# Substitutions in a minibinder against a DUF3052 protein

The target is a DUF3052 domain-containing protein from Micrococcales. Its binding site consists mostly of loops rich in aspartate and glutamate, with smaller contributions from strand and helix.

Target sequence: MEATATAGARALADRLGISDDQIVQEVGWDSDVPEDLRLAIEETTGAPLEDESYTGPVDVCLLWFRAGDGDLTDDCVDALGGLEDDGFVLLVTPNLKHELHVDQADVDDAAKTAGLQPQSSVQIDDVWLATKLGRPTRRRG

Starting binder, a helical protein of 91 residues: GLSRRELKALYRRAHAEIKQRPSWIRLVARLEERRNRILAPKYEKYRKEYGPKEAQKRKDIAVRRLRRVDRKILVEVRPPLMKELIREILQ

Structure prediction before any mutation:
């Protein structure tokens, strides 16, 4: 009857900037992702996550990226392309404890090259680190 | 013109309806079949060379990369379907 997301996961979704009525597109999902957070995000927005085939407006791009998945800069460019003016990319990468970890310096470099600005990072669990990547201001470039 | 809220609702509805179309379901299934056909011989090569644990790790990476290719295919095919469906919804 109740949603299955924990109160901790709901609080985390709020802290990550997820709010009611957002369209969240998920890219890079695989069975290693924390399902509790995904459920919390859906409960918070009130709608299912959109998959990689979605081509409409996007408020948040939830991007799961592990070492070896490809070119992080290209993924960031693709994510920015569908993003609303007030939207952001939520980049989720394995931390140093994980074999497929992504260095935060590499995250910073890829994001900035793609035209996104790293804003904050939050540890989701023992494995996953979320980095919020915002749109640059129009005056600055 | 539609408001931002109305536009978001329209795209969510159209996307949900497309995912139920038999032609879309078949396309997604064919892309998955293609990925499996590509990956089976690679998995066997990796398994013989590196053992099953390393082979699975390499297969998982390859699957994610192939999904990114398939995403680009789906994004190229989708706009005519979305345009048509949005037109139908707005009538």
């Amino acid at each position: 009857m109740e949603a299955t997301a924990t109160a901790g996961a709901r609080a985390l979704a709020d802290r990550l900037g997820i709010s009611d009525d957002q369209i969240v597109q998920e890219v890079g999902w695989d069975s290693d992702v924390p399902e509790d957070l995904r459920l919390a995000i859906e409960e918070t927005t009130g709608a299912p996550l959109e998959d990689e085939s979605y081509t409409g407006p996007v408020d948040v791009c939830l991007l799961w990226f592990r070492a070896g998945d490809g070119d992080l800069t290209d993924d960031c460019v693709d994510a920015l392309g569908g993003l609303e003016d007030d939207g952001f990319v939520l980049l989720v990468t394995p931390n140093l404890k994980h074999e497929l970890h992504v260095d935060q310096a590499d995250v910073d470099d890829a994001a900035k090259t793609a035209g996104l600005q790293p804003q904050s990072s939050v540890q989701i669990d023992d494995v996953w680190l979320a980095t919020k990547l915002g749109r640059p201001t129009r005056r600055r470039g | 013109g539609l408001s931002r809220r109305e536009l978001k609702a329209l795209y969510r509805r159209a996307h949900a309806e497309i995912k139920q179309r038999p032609s879309w379901i078949r396309l997604v299934a064919r892309l998955e079949e293609r990925r499996n056909r590509i990956l089976a011989p690679k998995y066997e090569k990796y398994r013989k060379e590196y053992g099953p644990k390393e082979a699975q790790k390499r297969k998982d990476i390859a699957v994610r990369r192939l999904r990114r290719v398939d995403r680009k295919i789906l994004v190229e095919v989708r706009p005519p379907l979305m345009k048509e469906l949005i037109r139908e919804i707005l009538q």

None of these binders was made or tested; all structures and binding effects are computed. Each step makes one substitution in the parent sequence, the best design so far, and only improvements are carried forward.

## Step 1: R64Y

Binder Arg64, in helix 3, forms salt bridges with target Asp30 and Asp69 and lies against the like-charged target Arg66. In the R64Y variant, the binder's predicted hold on the target is far weaker. No reliable bound arrangement emerges, probably because neutral tyrosine cannot replace the salt bridges.

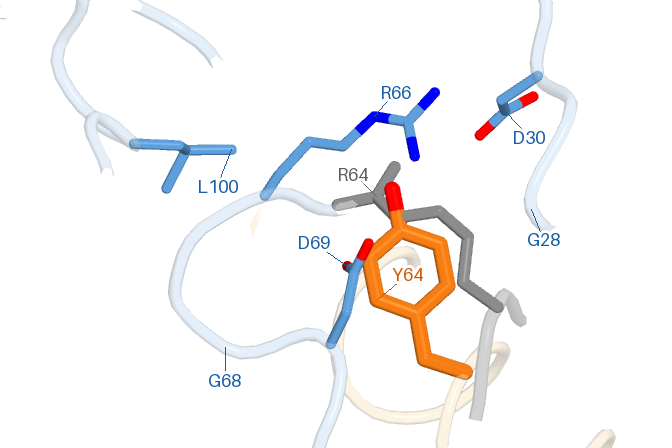
R64Y laid onto the parent's pose near target Asp30, Arg66 and Asp69, with the old side chain gray, the new one orange and target residues blue. Each close-up shows one of several predicted models, with close polar atoms joined by dashes; the text follows the consensus of the predictions, so the two can differ.

## Step 2: R64K

R64K puts a different cation between target Asp30 and Asp69. Were the binder to adopt it, the expected result would be a large loss of binding. The complex is again poorly defined, suggesting that the site needs arginine's broad guanidinium group as well as its charge.

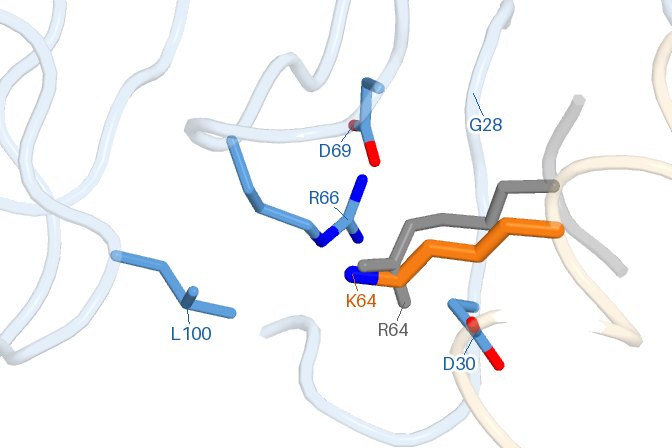
R64K near target Asp30, Arg66 and Asp69.

## Step 3: R67H

One turn along helix 3, binder Arg67 also pairs with target Asp30. After R67H, modelled binding deteriorates sharply. The binder cannot be placed with confidence; histidine, shorter and mostly neutral, presumably fails to sustain the pairing.

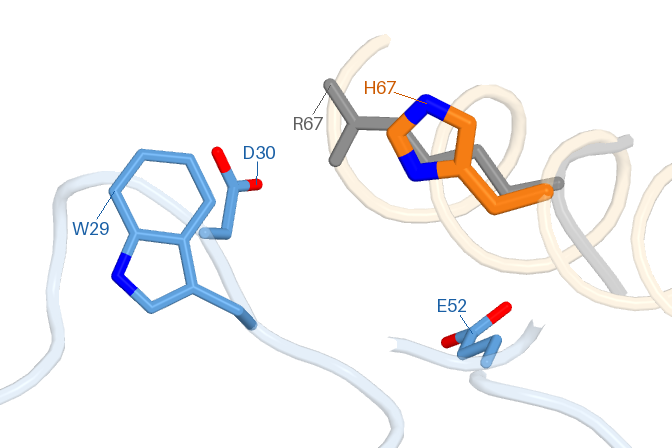
R67H near target Trp29, Asp30 and Glu52.

## Step 4: R64W

Consider R64W, which replaces the arginine bridging target Asp30 and Asp69 with a large indole. The prediction is greatly reduced binding, with no settled pose. A flat surface apparently does not compensate for the lost charged hydrogen bonds.

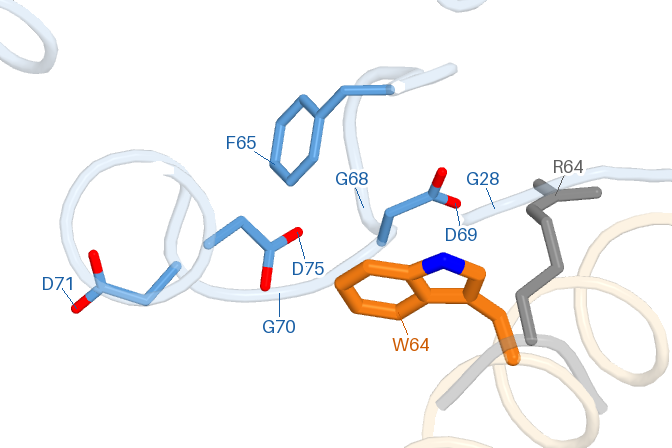
R64W laid onto the parent's pose near target Phe65, Asp69 and Asp75.

## Step 5: R5K

Binder Arg5, in helix 1, forms a salt bridge with target Asp21. In the R5K variant, the computed hold is much stronger. Lysine makes the same bridge, so the contacts do not explain the gain. R5K enters the parent sequence.

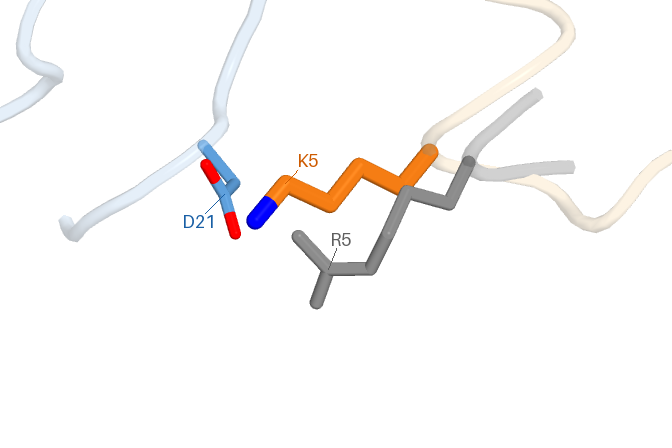
R5K beside target Asp21.

## Step 6: I61R

Binder Ile61, in helix 3, rests on target Gly68. Adopting I61R would bring a large predicted loss of binding. Arginine still touches that glycine, but binder Arg67 loses its bridge to target Asp30, and binder Glu54 approaches the like-charged target Glu99. The longer side chain may shift the helix unfavorably.

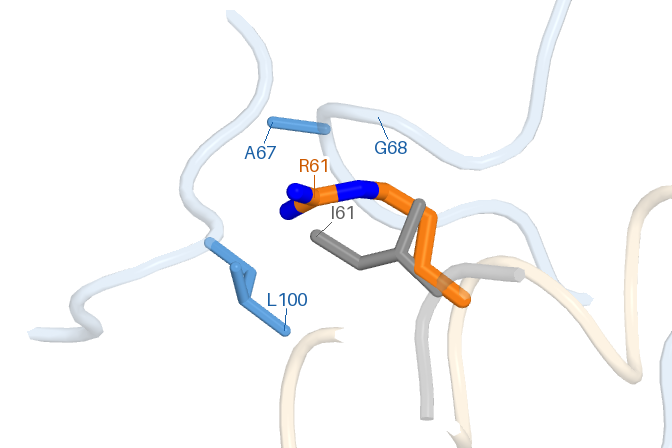
I61R near target Ala67, Gly68 and Leu100.

## Step 7: H15F

Binder His15, in helix 1, hydrogen-bonds to target Asp51 and lies against Ser53 and Tyr54 of the same loop. After H15F, predicted binding deteriorates markedly. Phenylalanine touches the same residues but cannot make the hydrogen bond, a likely cause. Binder Lys72 also loses its bridge to target Asp78, and added contacts from binder Arg65 and Arg78 do not compensate.

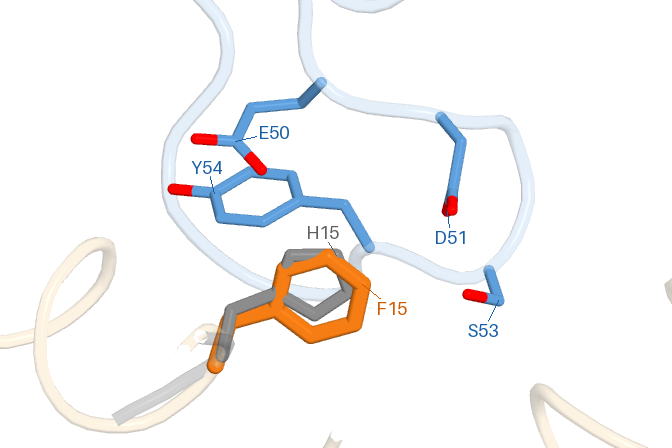
H15F near target Asp51, Ser53 and Tyr54.

## Step 8: K72R

K72R alters a helix 3 lysine that pairs with target Asp74 and Asp78. The prediction is reduced binding. Arginine keeps only the Asp78 bridge, which may account for the decline.

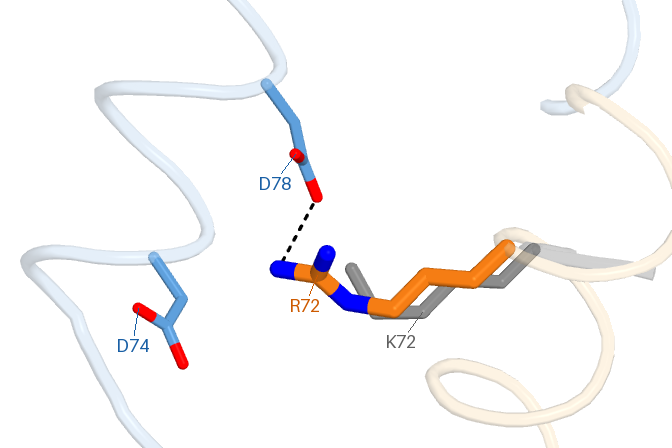
K72R near target Asp74 and Asp78.

## Step 9: R64E

R64E reverses the charge facing target Asp30 and Asp69. In this variant, the modelled hold is far weaker, and no dependable complex forms. Repulsion from the aspartates probably outweighs any attraction to target Arg66.

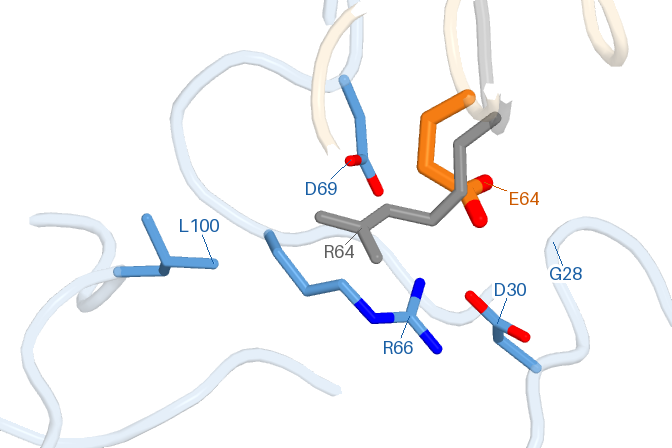
R64E laid onto the parent's pose near target Asp30, Arg66 and Asp69.

## Step 10: R12W

From helix 1, binder Arg12 touches target Ile23, pairs with target Glu50 and hydrogen-bonds to the target backbone at Pro48. Were the binder to take on R12W, a severe loss of binding would be expected. Its placement becomes uncertain, plausibly because a rigid, neutral indole cannot reproduce those polar contacts.

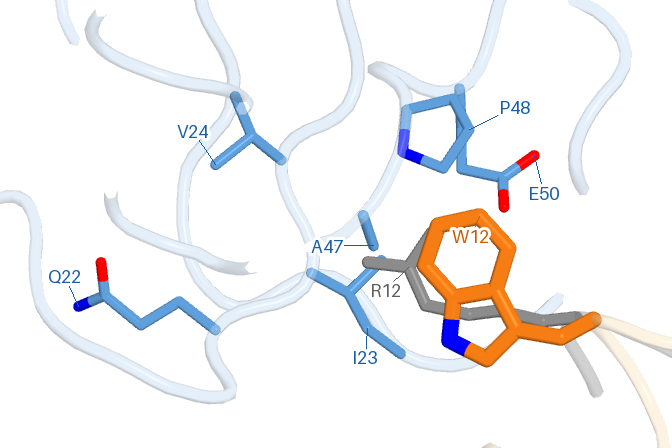
R12W near target Ile23, Pro48 and Glu50.

## Step 11: R71K

Binder Arg71, in helix 3, lies across target Val27 and Glu52, hydrogen-bonding to the latter's backbone. After R71K, computed binding deteriorates. Lysine gains a salt bridge to that glutamate but gives up the backbone bond and the valine contact. Binder Lys72, Leu74 and Val75 also lose contacts, suggesting that arginine helps seat this stretch of helix.

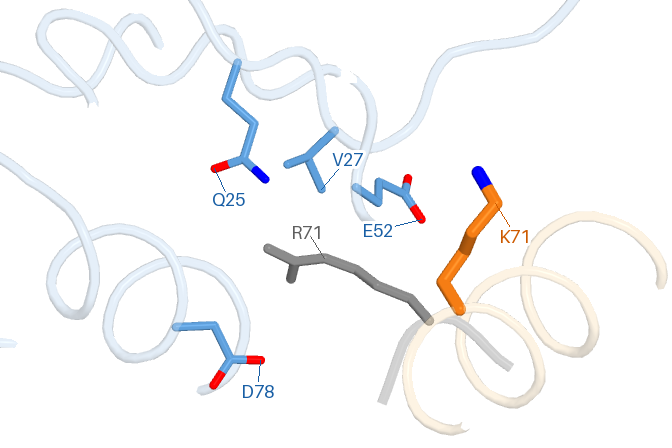
R71K near target Val27 and Glu52.

## Step 12: H15I

H15I puts a branched hydrocarbon in place of the histidine bonded to target Asp51. The prediction is much weaker binding. Isoleucine touches only target Tyr54, while binder Arg12 and Arg71 lose hydrogen bonds to the target backbone. Together with H15F, this points to a need for histidine's polar ring.

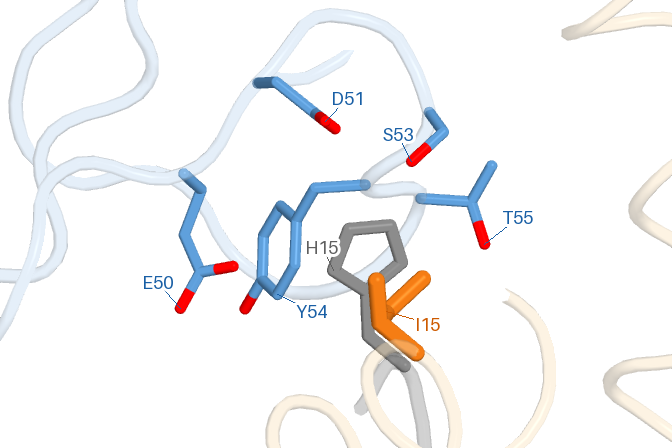
H15I near target Asp51, Ser53 and Tyr54.

## Step 13: R68V

Binder Arg68, in helix 3, forms a salt bridge with target Asp75. In the R68V variant, the predicted hold is far weaker, leaving no clear binding geometry. Short, uncharged valine probably leaves the aspartate without a partner.

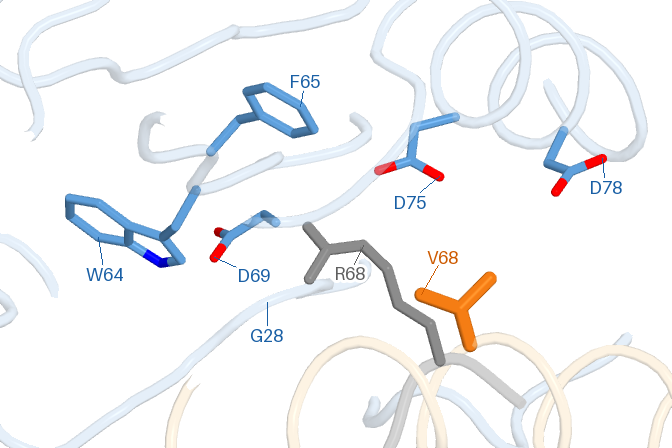
R68V near target Asp69, Asp75 and Asp78.

## Step 14: V63K

Binder Val63, in helix 3, has no consistent contact with the target. Adopting V63K would bring a predicted improvement in binding. Lysine reaches target Asp30, and binder Arg67 gains a hydrogen bond to the backbone of target Trp29. These additions seem to outweigh the approach of binder Glu54 and Asp60 to target acids. V63K joins R5K in the parent sequence.

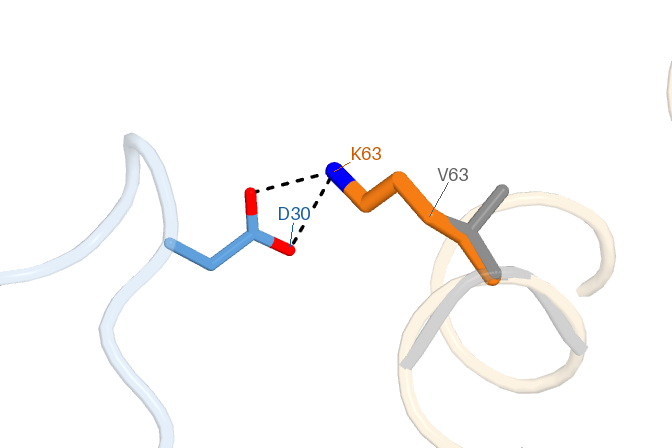
V63K beside target Asp30.

## Step 15: R12K

R12K shortens the side chain that engages target Ile23, Pro48 and Glu50. After this substitution, modelled binding deteriorates. Lysine retains only the isoleucine contact, so the polar interactions appear to depend on arginine's reach and hydrogen-bond donors.

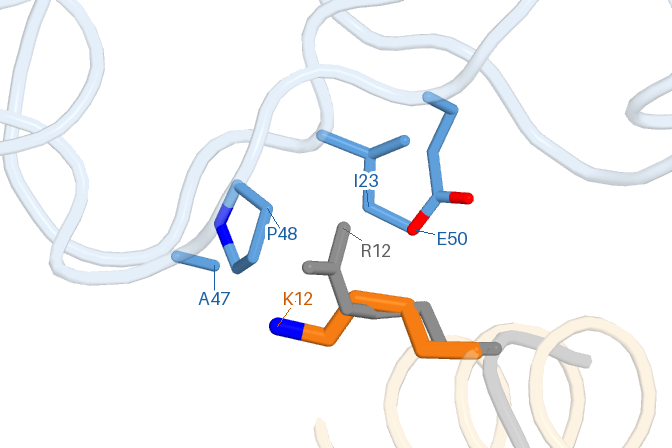
R12K near target Ile23, Pro48 and Glu50.

## Step 16: R4H

Consider R4H, early in helix 1, where arginine bridges target Asp59, Glu84 and Asp86. The prediction is essentially unchanged binding. Histidine trades those bridges for a hydrogen bond to target Glu84, and binder His15 regains contact with target Ser53. Salt bridges near the chain end may contribute little. The parent sequence keeps Arg4.

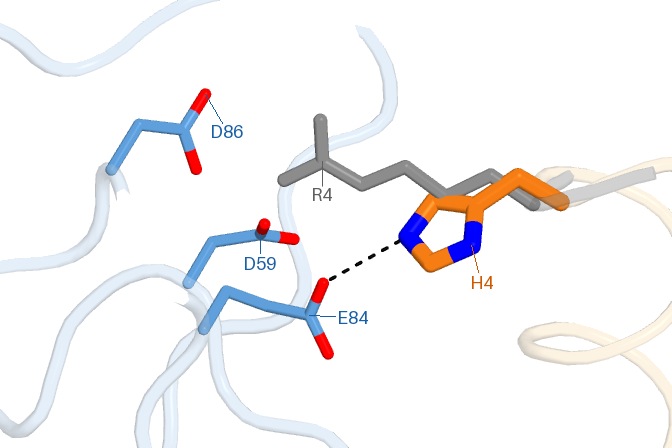
R4H near target Asp59, Glu84 and Asp86.

## Step 17: R78M

Binder Arg78, in helix 3, touches target Ser53 and hydrogen-bonds to its backbone. In the R78M variant, the computed hold is stronger. Methionine and binder Pro79 now both rest on target Thr55, whose methyl group may favor nonpolar neighbors. Binder Arg68 also exchanges contacts with target Phe65 and Asp69 for target Gly70. R78M is carried forward.

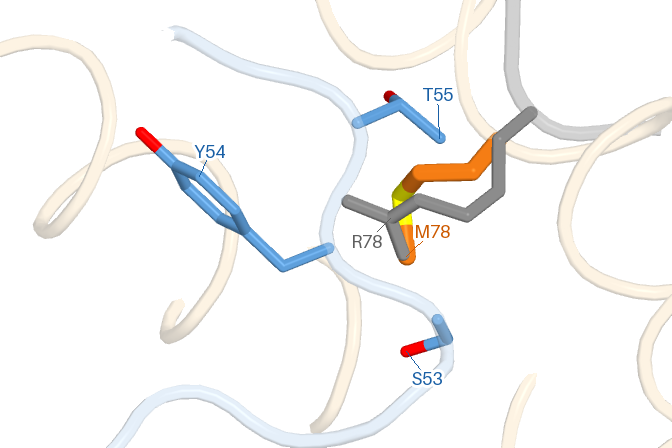
R78M near target Ser53, Tyr54 and Thr55.

## Step 18: P79L

P79L replaces the helix 3 proline lying against target Thr55. Were the binder to take it on, no real change in binding would be expected. Leucine keeps the contact, while binder Leu74 and Val75 lose theirs, apparently at little net cost. Pro79 stays.

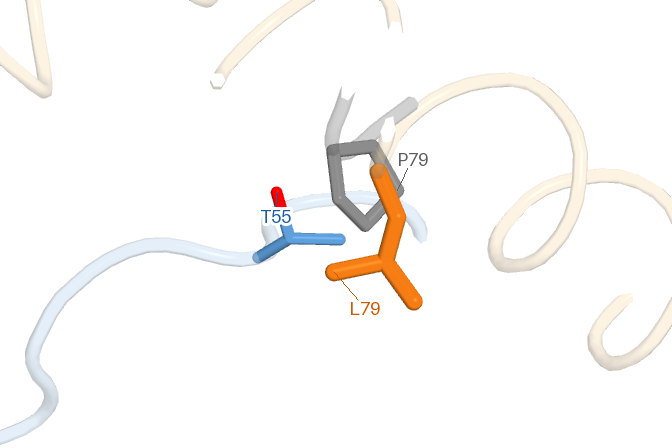
P79L beside target Thr55.

## Step 19: K57F

Binder Lys57, in helix 3, pairs with target Glu99. After K57F, predicted binding remains comparable. Phenylalanine lies against target Glu99 and Leu100, and binder Ile61 also reaches that leucine, so nonpolar contact may offset the lost salt bridge. Lys57 stays.

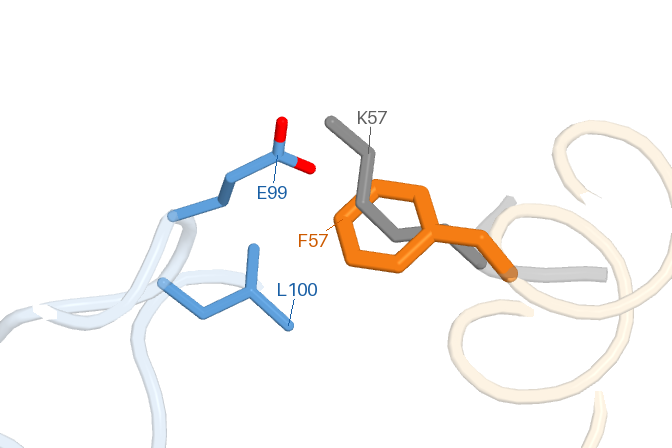
K57F near target Glu99 and Leu100.

## The resulting design

The best design combines R5K, V63K and R78M. Its interface is modelled with confidence, and it is predicted to bind far better than the starting binder.

Final sequence: GLSRKELKALYRRAHAEIKQRPSWIRLVARLEERRNRILAPKYEKYRKEYGPKEAQKRKDIAKRRLRRVDRKILVEVMPPLMKELIREILQ

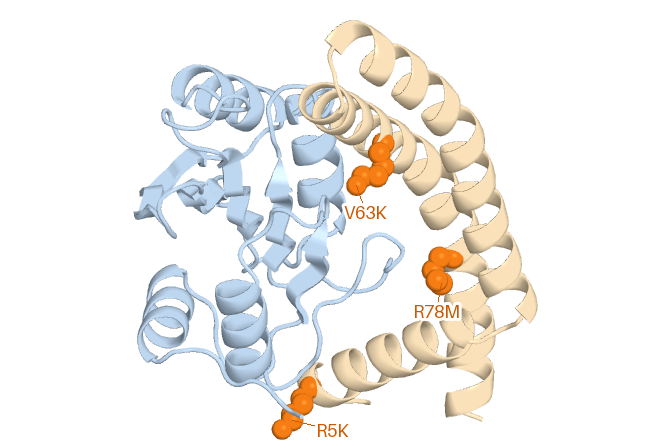
The final complex, with the target pale blue, the binder pale orange and side chains that differ from the start as orange spheres.

## What this target wants from a binder

The predictions favor positive side chains of particular shapes against this acidic site. Arginine is preferred even to lysine at binder position 64, between target Asp30 and Asp69, and at positions 12 and 71, where it can combine packing with backbone hydrogen bonds. Binder Arg67 and Arg68 supply further salt bridges, and binder His15 offers a polar ring to target Asp51.

Lysine is favored at binder position 63, beside target Asp30. It also outperforms arginine at positions 5 and 72, although neither keeps a steady contact in the final model. Nonpolar side chains suit binder positions 61 and 78: isoleucine against target Gly68 and methionine against target Thr55. Positions 4, 57 and 79 tolerate the replacements examined.

The predictions argue against neutral or acidic replacements for the central arginines, purely hydrophobic side chains at position 15, and arginine at position 61. They also warn against treating lysine and arginine as interchangeable, since every such exchange here alters predicted binding.